# A nanobody against a winged helix-turn-helix regulator

The starting design is a nanobody that rests all three CDR loops on a winged helix-turn-helix transcriptional regulator from a Clostridiaceae bacterium. Every structure and every verdict on binding here is computed, not measured.

Target: MENTKDKYDIEIYADVLKVLGNKTRLSIVKILDRSESCVCYFTELFEMSQSAISQHMQRLKDIELIKEDPRKQWVFYTLDKDSIYYPFVKSIIDQVPDDIFDVDEIASFMEERCC

Starting binder: QVQLQESGGGLVQAGGSLRLSCAKSGRTLGFAVRGWFRQAPGKEREFVAAIRWKSGSTNYADSVKGRFTILRDKGMNTAYLQMNSLEPEDTAVYYCAAGVWYSSDEDDYFFWGQGTQVTVSS

Backbone model:
């Protein structure tokens, strides 16, 4: 059984909001709703170190909002659409403008740098 | 490397107009936001205008609203600042900037041009 199914409603939603209450993490979740991506894309997009991005990804993974998919030497991330918190997260990010990224640009970056 | 290159600065009489250009080059990712900042002698650098690259939504400092217009040409990867009804108080070095968050805070911008001088004579 998934351990998130047993958590109290108000406490877990408060934790989700705390995790999303960072413009880098909110941006990451918005991007992953449209396209899978890897750490190197986010390091370049946000001009942040790999360790800083990895810490953000770990925060999102700890609250079960994202999934890892290891592929050869790269780890890809996707939004966890099977999470019981996904409808809540979706309702938030649908209101966030999606003009911080270009899906075709992500695909080209992944082809060139992460595959 | 990302390069932002400003052009169009110069000397103009009060009441006149200038159009600044900012071309982006390099093989880096596109940026969600382009902005213009300016720095007058002896003053802090201040926000002028920003544009969301995808949507074209704009924001202006109060001191320039109605006189300045930020524009973009996505095909040329170029942002513009159309400056009308120029006043001596608009004299400054104007900087183009790029980032990902729509902001008037210079700390949210990752890349900066070298600056172009605009001088408005009375």
């Amino acid at each position: 059984m998934e351990n998130t199914k047993d958590k109290y409603d108000i406490e877990i939603y408060a934790d989700v909001l705390k995790v999303l209450g960072n413009k880098t993490r909110l941006s990451i979740v918005k991007i992953l709703d449209r396209s899978e991506s890897c750490v190197c894309y986010f390091t370049e997009l946000f001009e942040m170190s790999q360790s800083a991005i990895s810490q953000h990804m770990q925060r999102l993974k700890d609250i079960e909002l994202i999934k890892e998919d290891p592929r050869k030497q790269w780890v890809f991330y996707t939004l966890d659409k099977d999470s019981i918190y996904y409808p809540f997260v979706k309702s938030i990010i649908d209101q966030v403008p999606d003009d911080i990224f270009d899906v075709d640009e992500i695909a080209s970056f992944m082809e060139e740098r992460c595959c | 490397q990302v390069q932002l290159q400003e052009s169009g600065g110069g000397l103009v009489q009060a009441g006149g107009s200038l159009r600044l250009s900012c071309a982006k080059s390099g093989r880096t990712l596109g940026f969600a936001v382009r902005g213009w900042f300016r720095q007058a002698p002896g003053k802090e650098r201040e926000f002028v205008a920003a544009i969301r690259w995808k949507s074209g939504s704009t924001n202006y400092a109060d001191s320039v609203k109605g006189r300045f217009t930020i524009l973009r040409d996505k095909g040329m990867n170029t942002a513009y600042l159309q400056m009308n009804s120029l006043e001596p108080e608009d004299t400054a070095v104007y900087y183009c900037a790029a980032g990902v968050w729509y902001s008037s805070d210079e700390d949210d911008y990752f890349f900066w041009g070298q600056g172009t001088q605009v001088t408005v004579s009375s």

Numbering runs sequentially along each chain, not by an antibody scheme, and edits are always to the binder. In CDR1, Leu29 nestles among target helices. CDR2 gathers around target Asp99, while CDR3 reaches target Lys23, Ser27, Leu45, Phe46 and Glu47. Each trial edits the best design so far, the incumbent, and is compared with it.

## CDR3 and its neighbouring loops

Trial 1. What follows from proline in place of Ala32, which touches target Ile100, and histidine in place of Phe111, which touches target Glu47?

Prediction: Binding is expected to stay about the same, so the incumbent stands. Pro32 adds contact with target Leu45 and His111 hydrogen-bonds to target Glu47, without evident net benefit.

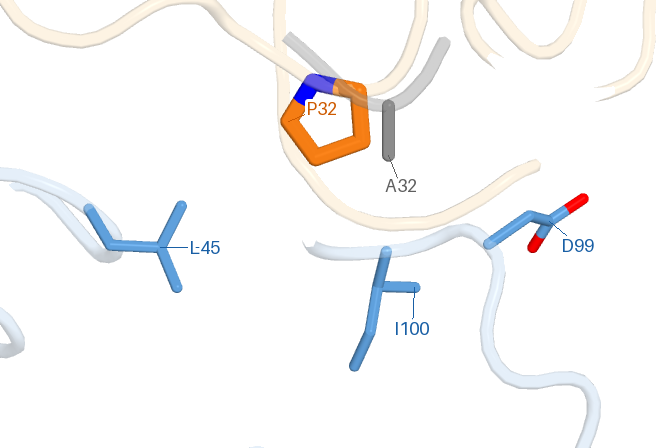
Proline (orange) in place of Ala32 (gray), with target Leu45, Asp99 and Ile100 (blue). Throughout, dashed lines are the polar contacts of just the one model drawn; the text counts only contacts that most of the models share.

Trial 2. What if proline in place of Ala32 comes with tryptophan in place of Phe110, which lies against target Phe46 and Glu47?

Prediction: The pair is predicted to weaken binding greatly, and no reliable pose emerges. Since the proline was tolerated in trial 1, the bulkier ring is the likelier cause.

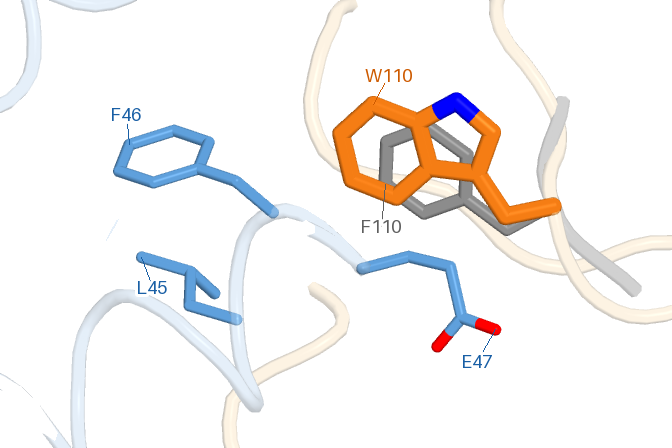
Tryptophan in place of Phe110, with target Leu45, Phe46 and Glu47.

Trial 3. How does tryptophan in place of Phe110 fare with leucine in place of Arg52, which touches target Pro97 and salt-bridges target Asp99?

Prediction: Modelled binding weakens sharply, with no dependable pose. Leucine cannot form the salt bridge, but either edit could be responsible.

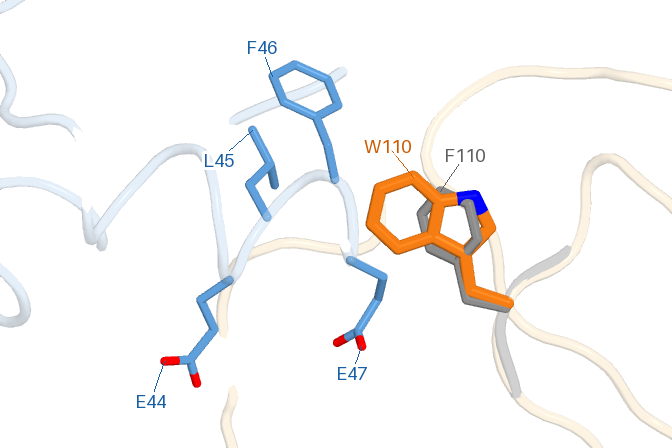
Tryptophan in place of Phe110, overlaid on the incumbent's pose, with target Phe46 and Glu47.

Trial 4. What about proline in place of Lys54, beside target Asp99, and tyrosine in place of Trp101, which touches target Lys23 and Phe46 and hydrogen-bonds to target Ser27?

Prediction: These edits are predicted to weaken binding severely, leaving the binder's placement uncertain. Tyrosine may lack the indole's fit, or proline may distort CDR2.

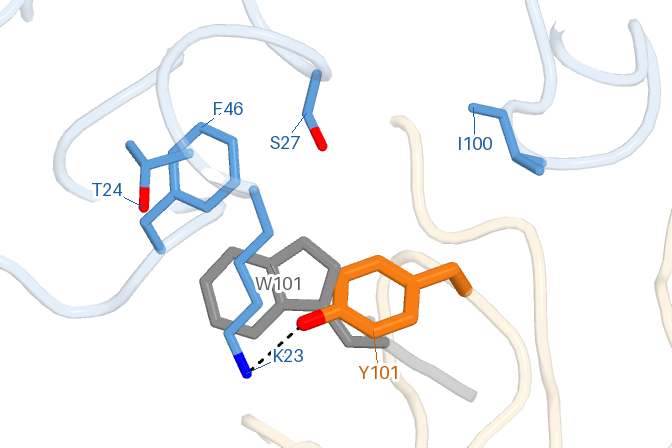
Tyrosine in place of Trp101, with target Lys23, Ser27 and Phe46.

Trial 5. What comes of lysine in place of Arg27, which has no stable contact, and leucine in place of Phe110, against target Phe46 and Glu47?

Prediction: Much weaker binding is expected. Lys27 forms salt bridges with target Glu44 and Glu47, but Leu110 loses target Phe46, and binder Val100 loses target Leu45. The new charge pairs apparently cannot repay the lost nonpolar packing.

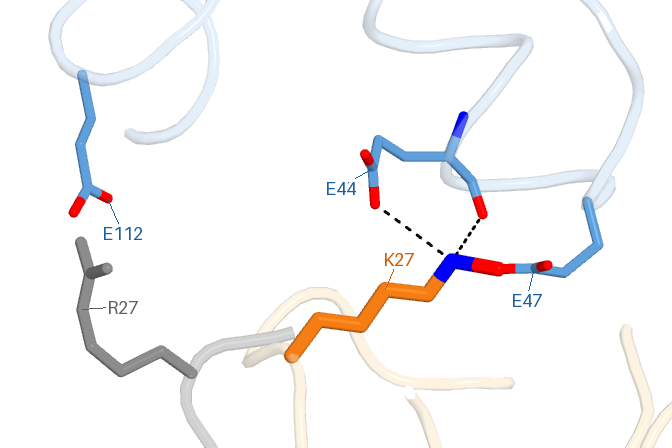
Lysine in place of Arg27, with target Glu44, Glu47 and Glu112.

Trial 6. What about tyrosine in place of the unengaged Arg27, with glutamine in place of Trp101, the partner of target Lys23, Ser27 and Phe46?

Prediction: The combination is predicted to weaken binding greatly and yields no trustworthy pose. Losing tryptophan's broad ring is a plausible cause, though not isolated here.

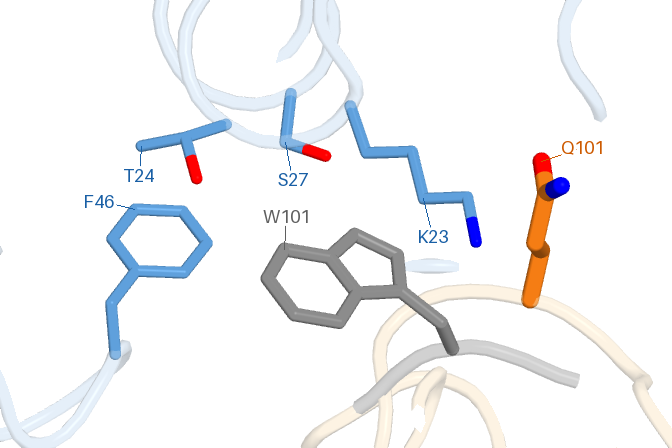
Glutamine in place of Trp101, with target Lys23, Ser27 and Phe46.

## The target's acidic stretch and surrounding contacts

Trial 7. What happens with glutamate in place of Gly30, whose backbone hydrogen-bonds to target Glu105, and tyrosine in place of Lys54, beside target Asp99?

Prediction: The pair is predicted to strengthen binding, and both edits enter the incumbent. Tyr54 lies along target Ile100, Phe101 and Asp102 and hydrogen-bonds to target Glu105. Glu30 keeps the backbone bond and presses against that same glutamate. The added contacts probably outweigh the repulsion between like charges.

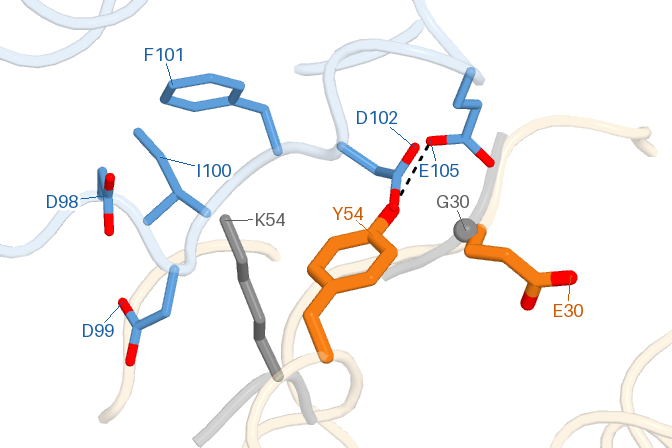
Tyrosine in place of Lys54 and glutamate in place of Gly30, with target Asp98 through Asp102 and Glu105.

Trial 8. What about aspartate in place of Leu29, amid target Tyr41, Glu44, Leu45, Glu105 and Phe109, and histidine in place of Tyr54, along target Ile100 through Asp102?

Prediction: Computed binding weakens drastically, and the pose is unresolved. A likely contributor is the negative charge placed among nonpolar and acidic neighbours.

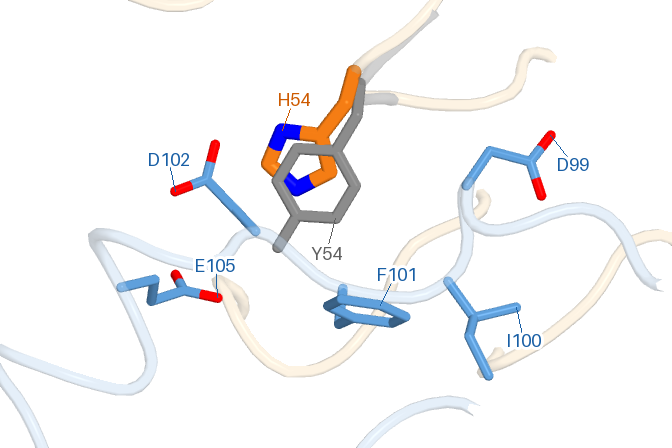
Histidine in place of Tyr54, overlaid on the incumbent's pose, with target Asp99 through Asp102 and Glu105.

Trial 9. What follows from isoleucine in place of Arg27, still without a steady partner, and tyrosine in place of Asp108, which salt-bridges target Lys23?

Prediction: This is predicted to weaken binding greatly. No reliable pose is available to inspect, but the missing charge pair may matter.

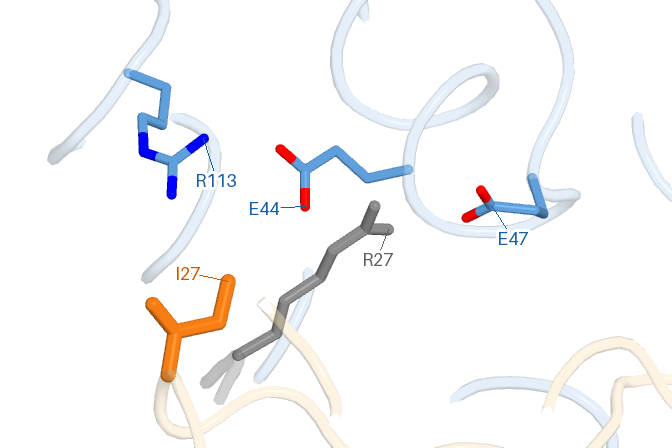
Isoleucine in place of Arg27, overlaid on the incumbent's pose, with target Glu44, Glu47 and Arg113.

Trial 10. How does phenylalanine in place of the unengaged Arg27 fare with glycine in place of Tyr54, which spans target Ile100 through Asp102 and Glu105?

Prediction: Binding is expected to weaken. Neither new residue holds a contact, and Glu30 stops packing against target Glu105. Removing the tyrosine probably explains the loss.

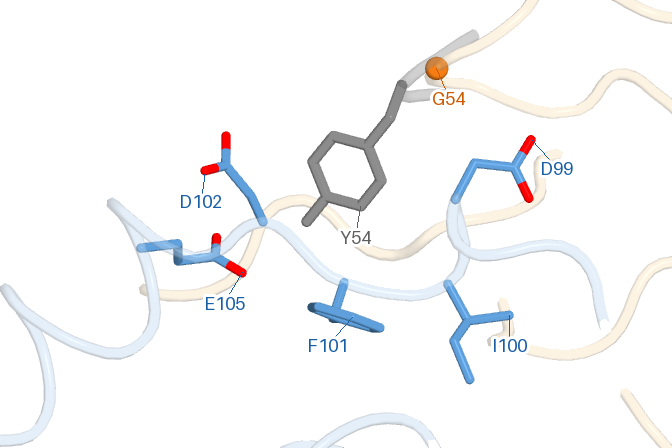
Glycine in place of Tyr54, with target Asp99 through Asp102 and Glu105.

Trial 11. What if glutamine in place of that same Tyr54 accompanies tyrosine in place of Phe31, which grazes target Glu44 and Leu45?

Prediction: Modelled binding is essentially unchanged, and neither edit is kept. Gln54 only brushes target Asp102, while Tyr31 meets target Leu45 and hydrogen-bonds to the backbone of target Glu44. A gain in CDR1 may offset a loss in CDR2.

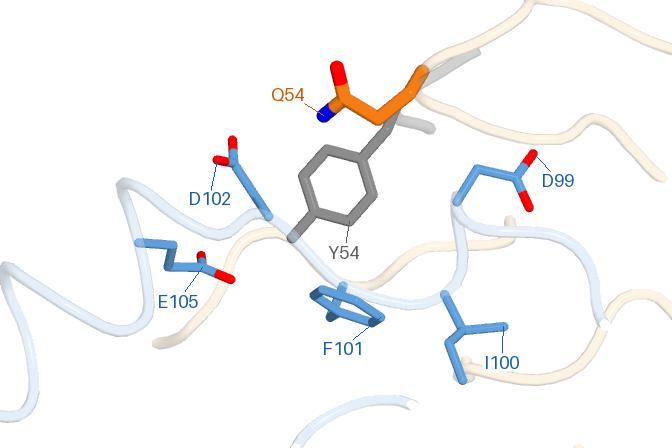
Glutamine in place of Tyr54, with target Asp99 through Asp102 and Glu105.

Trial 12. What comes of histidine in place of both Trp101, against target Lys23, Thr24, Ser27 and Phe46, and Phe111, against target Glu47?

Prediction: Together they are predicted to weaken binding severely, with no settled pose. His111 was tolerated in trial 1, so suspicion falls on the smaller, more polar ring at position 101.

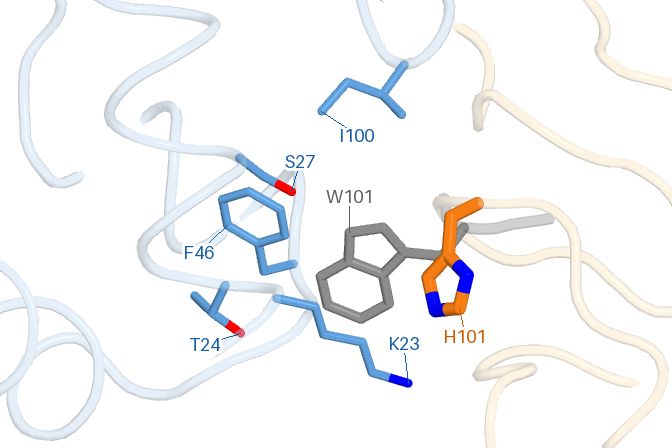
Histidine in place of Trp101, overlaid on the incumbent's pose, with target Lys23, Ser27 and Phe46.

Trial 13. What about glycine in place of Glu30 and proline in place of Tyr54, two residues that hydrogen-bond to target Glu105?

Prediction: Expected binding is far weaker. Gly30 retains the backbone bond, but Pro54 touches only target Asp99. Lost tyrosine contacts and a looser CDR1 may both contribute.

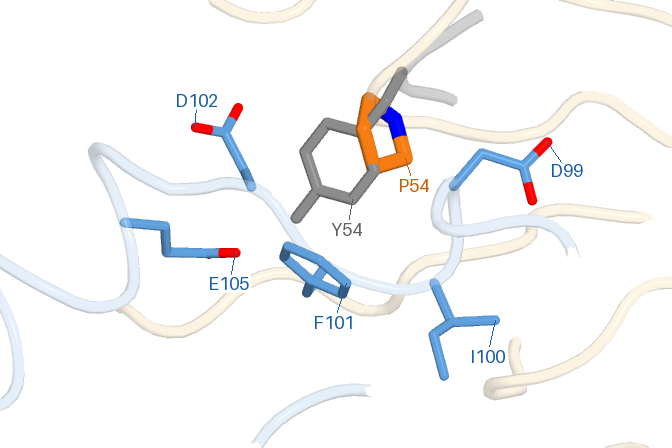
Proline in place of Tyr54, with target Asp99 through Asp102 and Glu105.

Trial 14. What happens with serine in place of Tyr54, along target Ile100 through Asp102, and arginine in place of Ser55, which skims target Asp99?

Prediction: The edits are predicted to weaken binding. Arg55 gains a salt bridge to target Asp99, but Ser54 finds no lasting partner. The bridge seems too little to replace the ring.

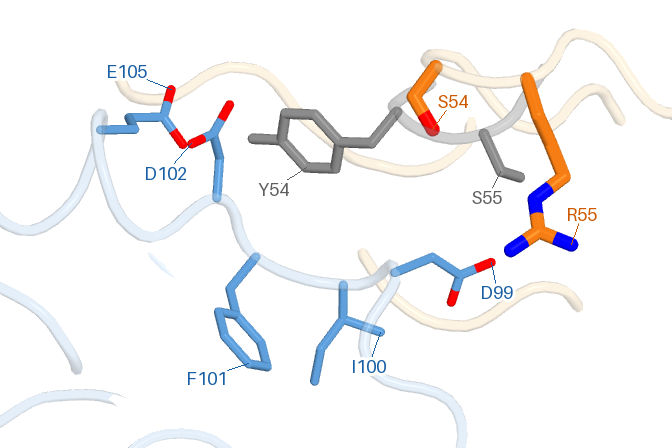
Serine in place of Tyr54 and arginine in place of Ser55, with target Asp99 through Asp102 and Glu105.

## CDR1 and the edge of CDR3

Trial 15. What about tyrosine in place of Leu29, whose target neighbours include Tyr41, Leu45 and Phe109, and tryptophan in place of Phe110, against target Phe46 and Glu47?

Prediction: Computed binding weakens greatly, without a credible pose. Either larger ring could crowd its site.

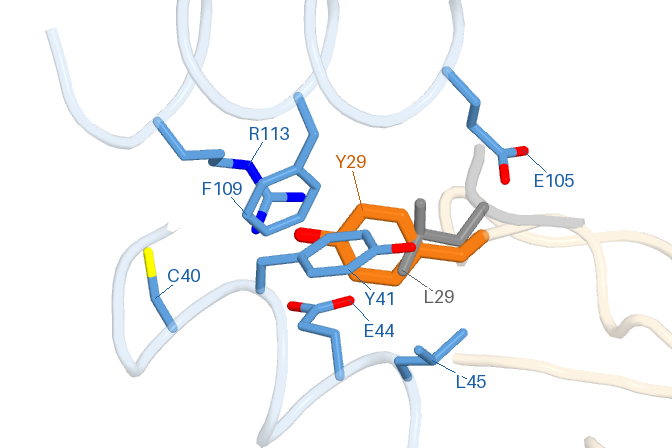
Tyrosine in place of Leu29, overlaid on the incumbent's pose, with target Tyr41, Leu45 and Phe109.

Trial 16. How do glutamine in place of Glu30 and proline in place of Tyr54 fare, where both old residues contact target Glu105?

Prediction: They are predicted to weaken binding. Gln30 keeps the backbone bond, while Pro54 merely grazes target Asp99 and Phe101. The loss is smaller than in trial 13, suggesting that flexible glycine suits position 30 less well.

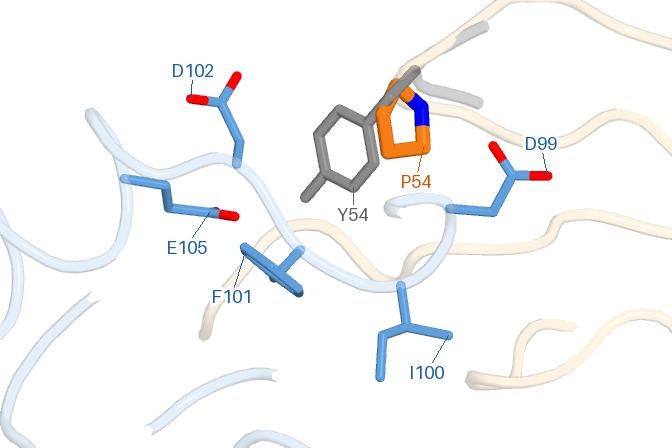
Proline in place of Tyr54, with target Asp99 through Asp102 and Glu105.

Trial 17. What follows from proline in place of Glu30, against target Glu105, and histidine in place of Phe111, against target Glu47?

Prediction: This pair is predicted to strengthen binding and is carried forward. Pro30 touches target Glu105 without the backbone bond or the repulsion, and His111 hydrogen-bonds to target Glu47. Binder Thr28 and Leu29 gain backbone hydrogen bonds to target Glu44. Proline may help by removing a charge and stiffening CDR1, though its effect is not isolated.

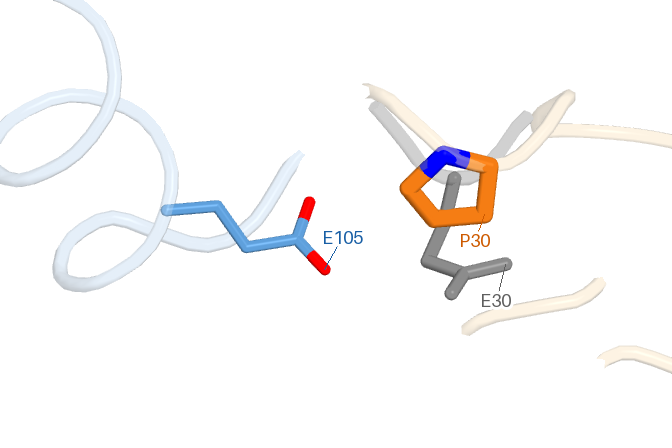
Proline in place of Glu30, with target Glu105.

Trial 18. What comes of asparagine in place of Ser55, which skims target Asp99, and serine in place of His111, which hydrogen-bonds to target Glu47?

Prediction: Binding is expected to strengthen, and both edits join the incumbent. Asn55 still only skims target Asp99, Ser111 has no stable contact, and binder Thr28 now meets target Phe109. These contacts do not clearly explain the gain.

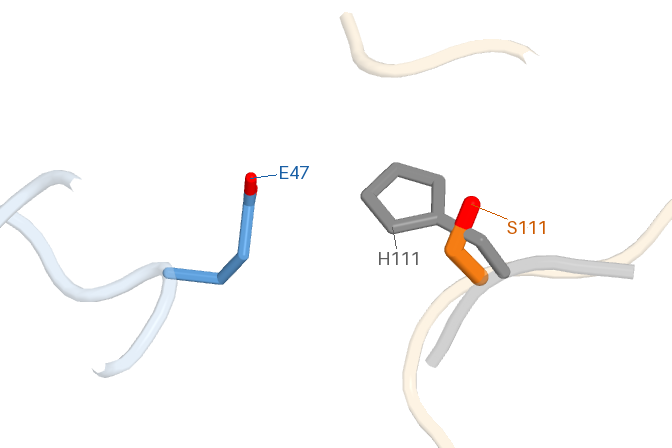
Serine in place of His111, with target Glu47.

## The whole interface

The best design comes from trial 18. Its Pro30, Tyr54, Asn55 and Ser111 are together predicted to strengthen binding greatly over the start, in a confidently modelled interface.

Final binder: QVQLQESGGGLVQAGGSLRLSCAKSGRTLPFAVRGWFRQAPGKEREFVAAIRWYNGSTNYADSVKGRFTILRDKGMNTAYLQMNSLEPEDTAVYYCAAGVWYSSDEDDYFSWGQGTQVTVSS

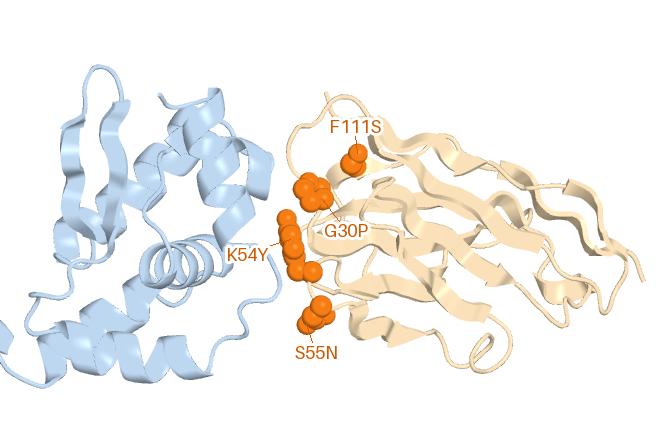
The final complex, with the target pale blue, the binder pale orange and side chains that differ from the start as orange spheres.

The predictions favor leucine at binder position 29, among target Tyr41, Leu45 and Phe109, and tyrosine at 54, offering the acidic stretch both a ring and a hydrogen bond. In CDR3 they favor Trp101, linking target Ser27 and Phe46, and Phe110 beside target Glu47. Uncharged, rigid proline appears to suit position 30, while 111 needs no ring. Binder Arg52 and Asp108 seem worth keeping for their charges.

Because edits come in pairs, these preferences are inferences. The predictions discourage charging or enlarging Leu29, shrinking Trp101, resizing Phe110, and trading aromatic packing for new salt bridges, even on so acidic a surface.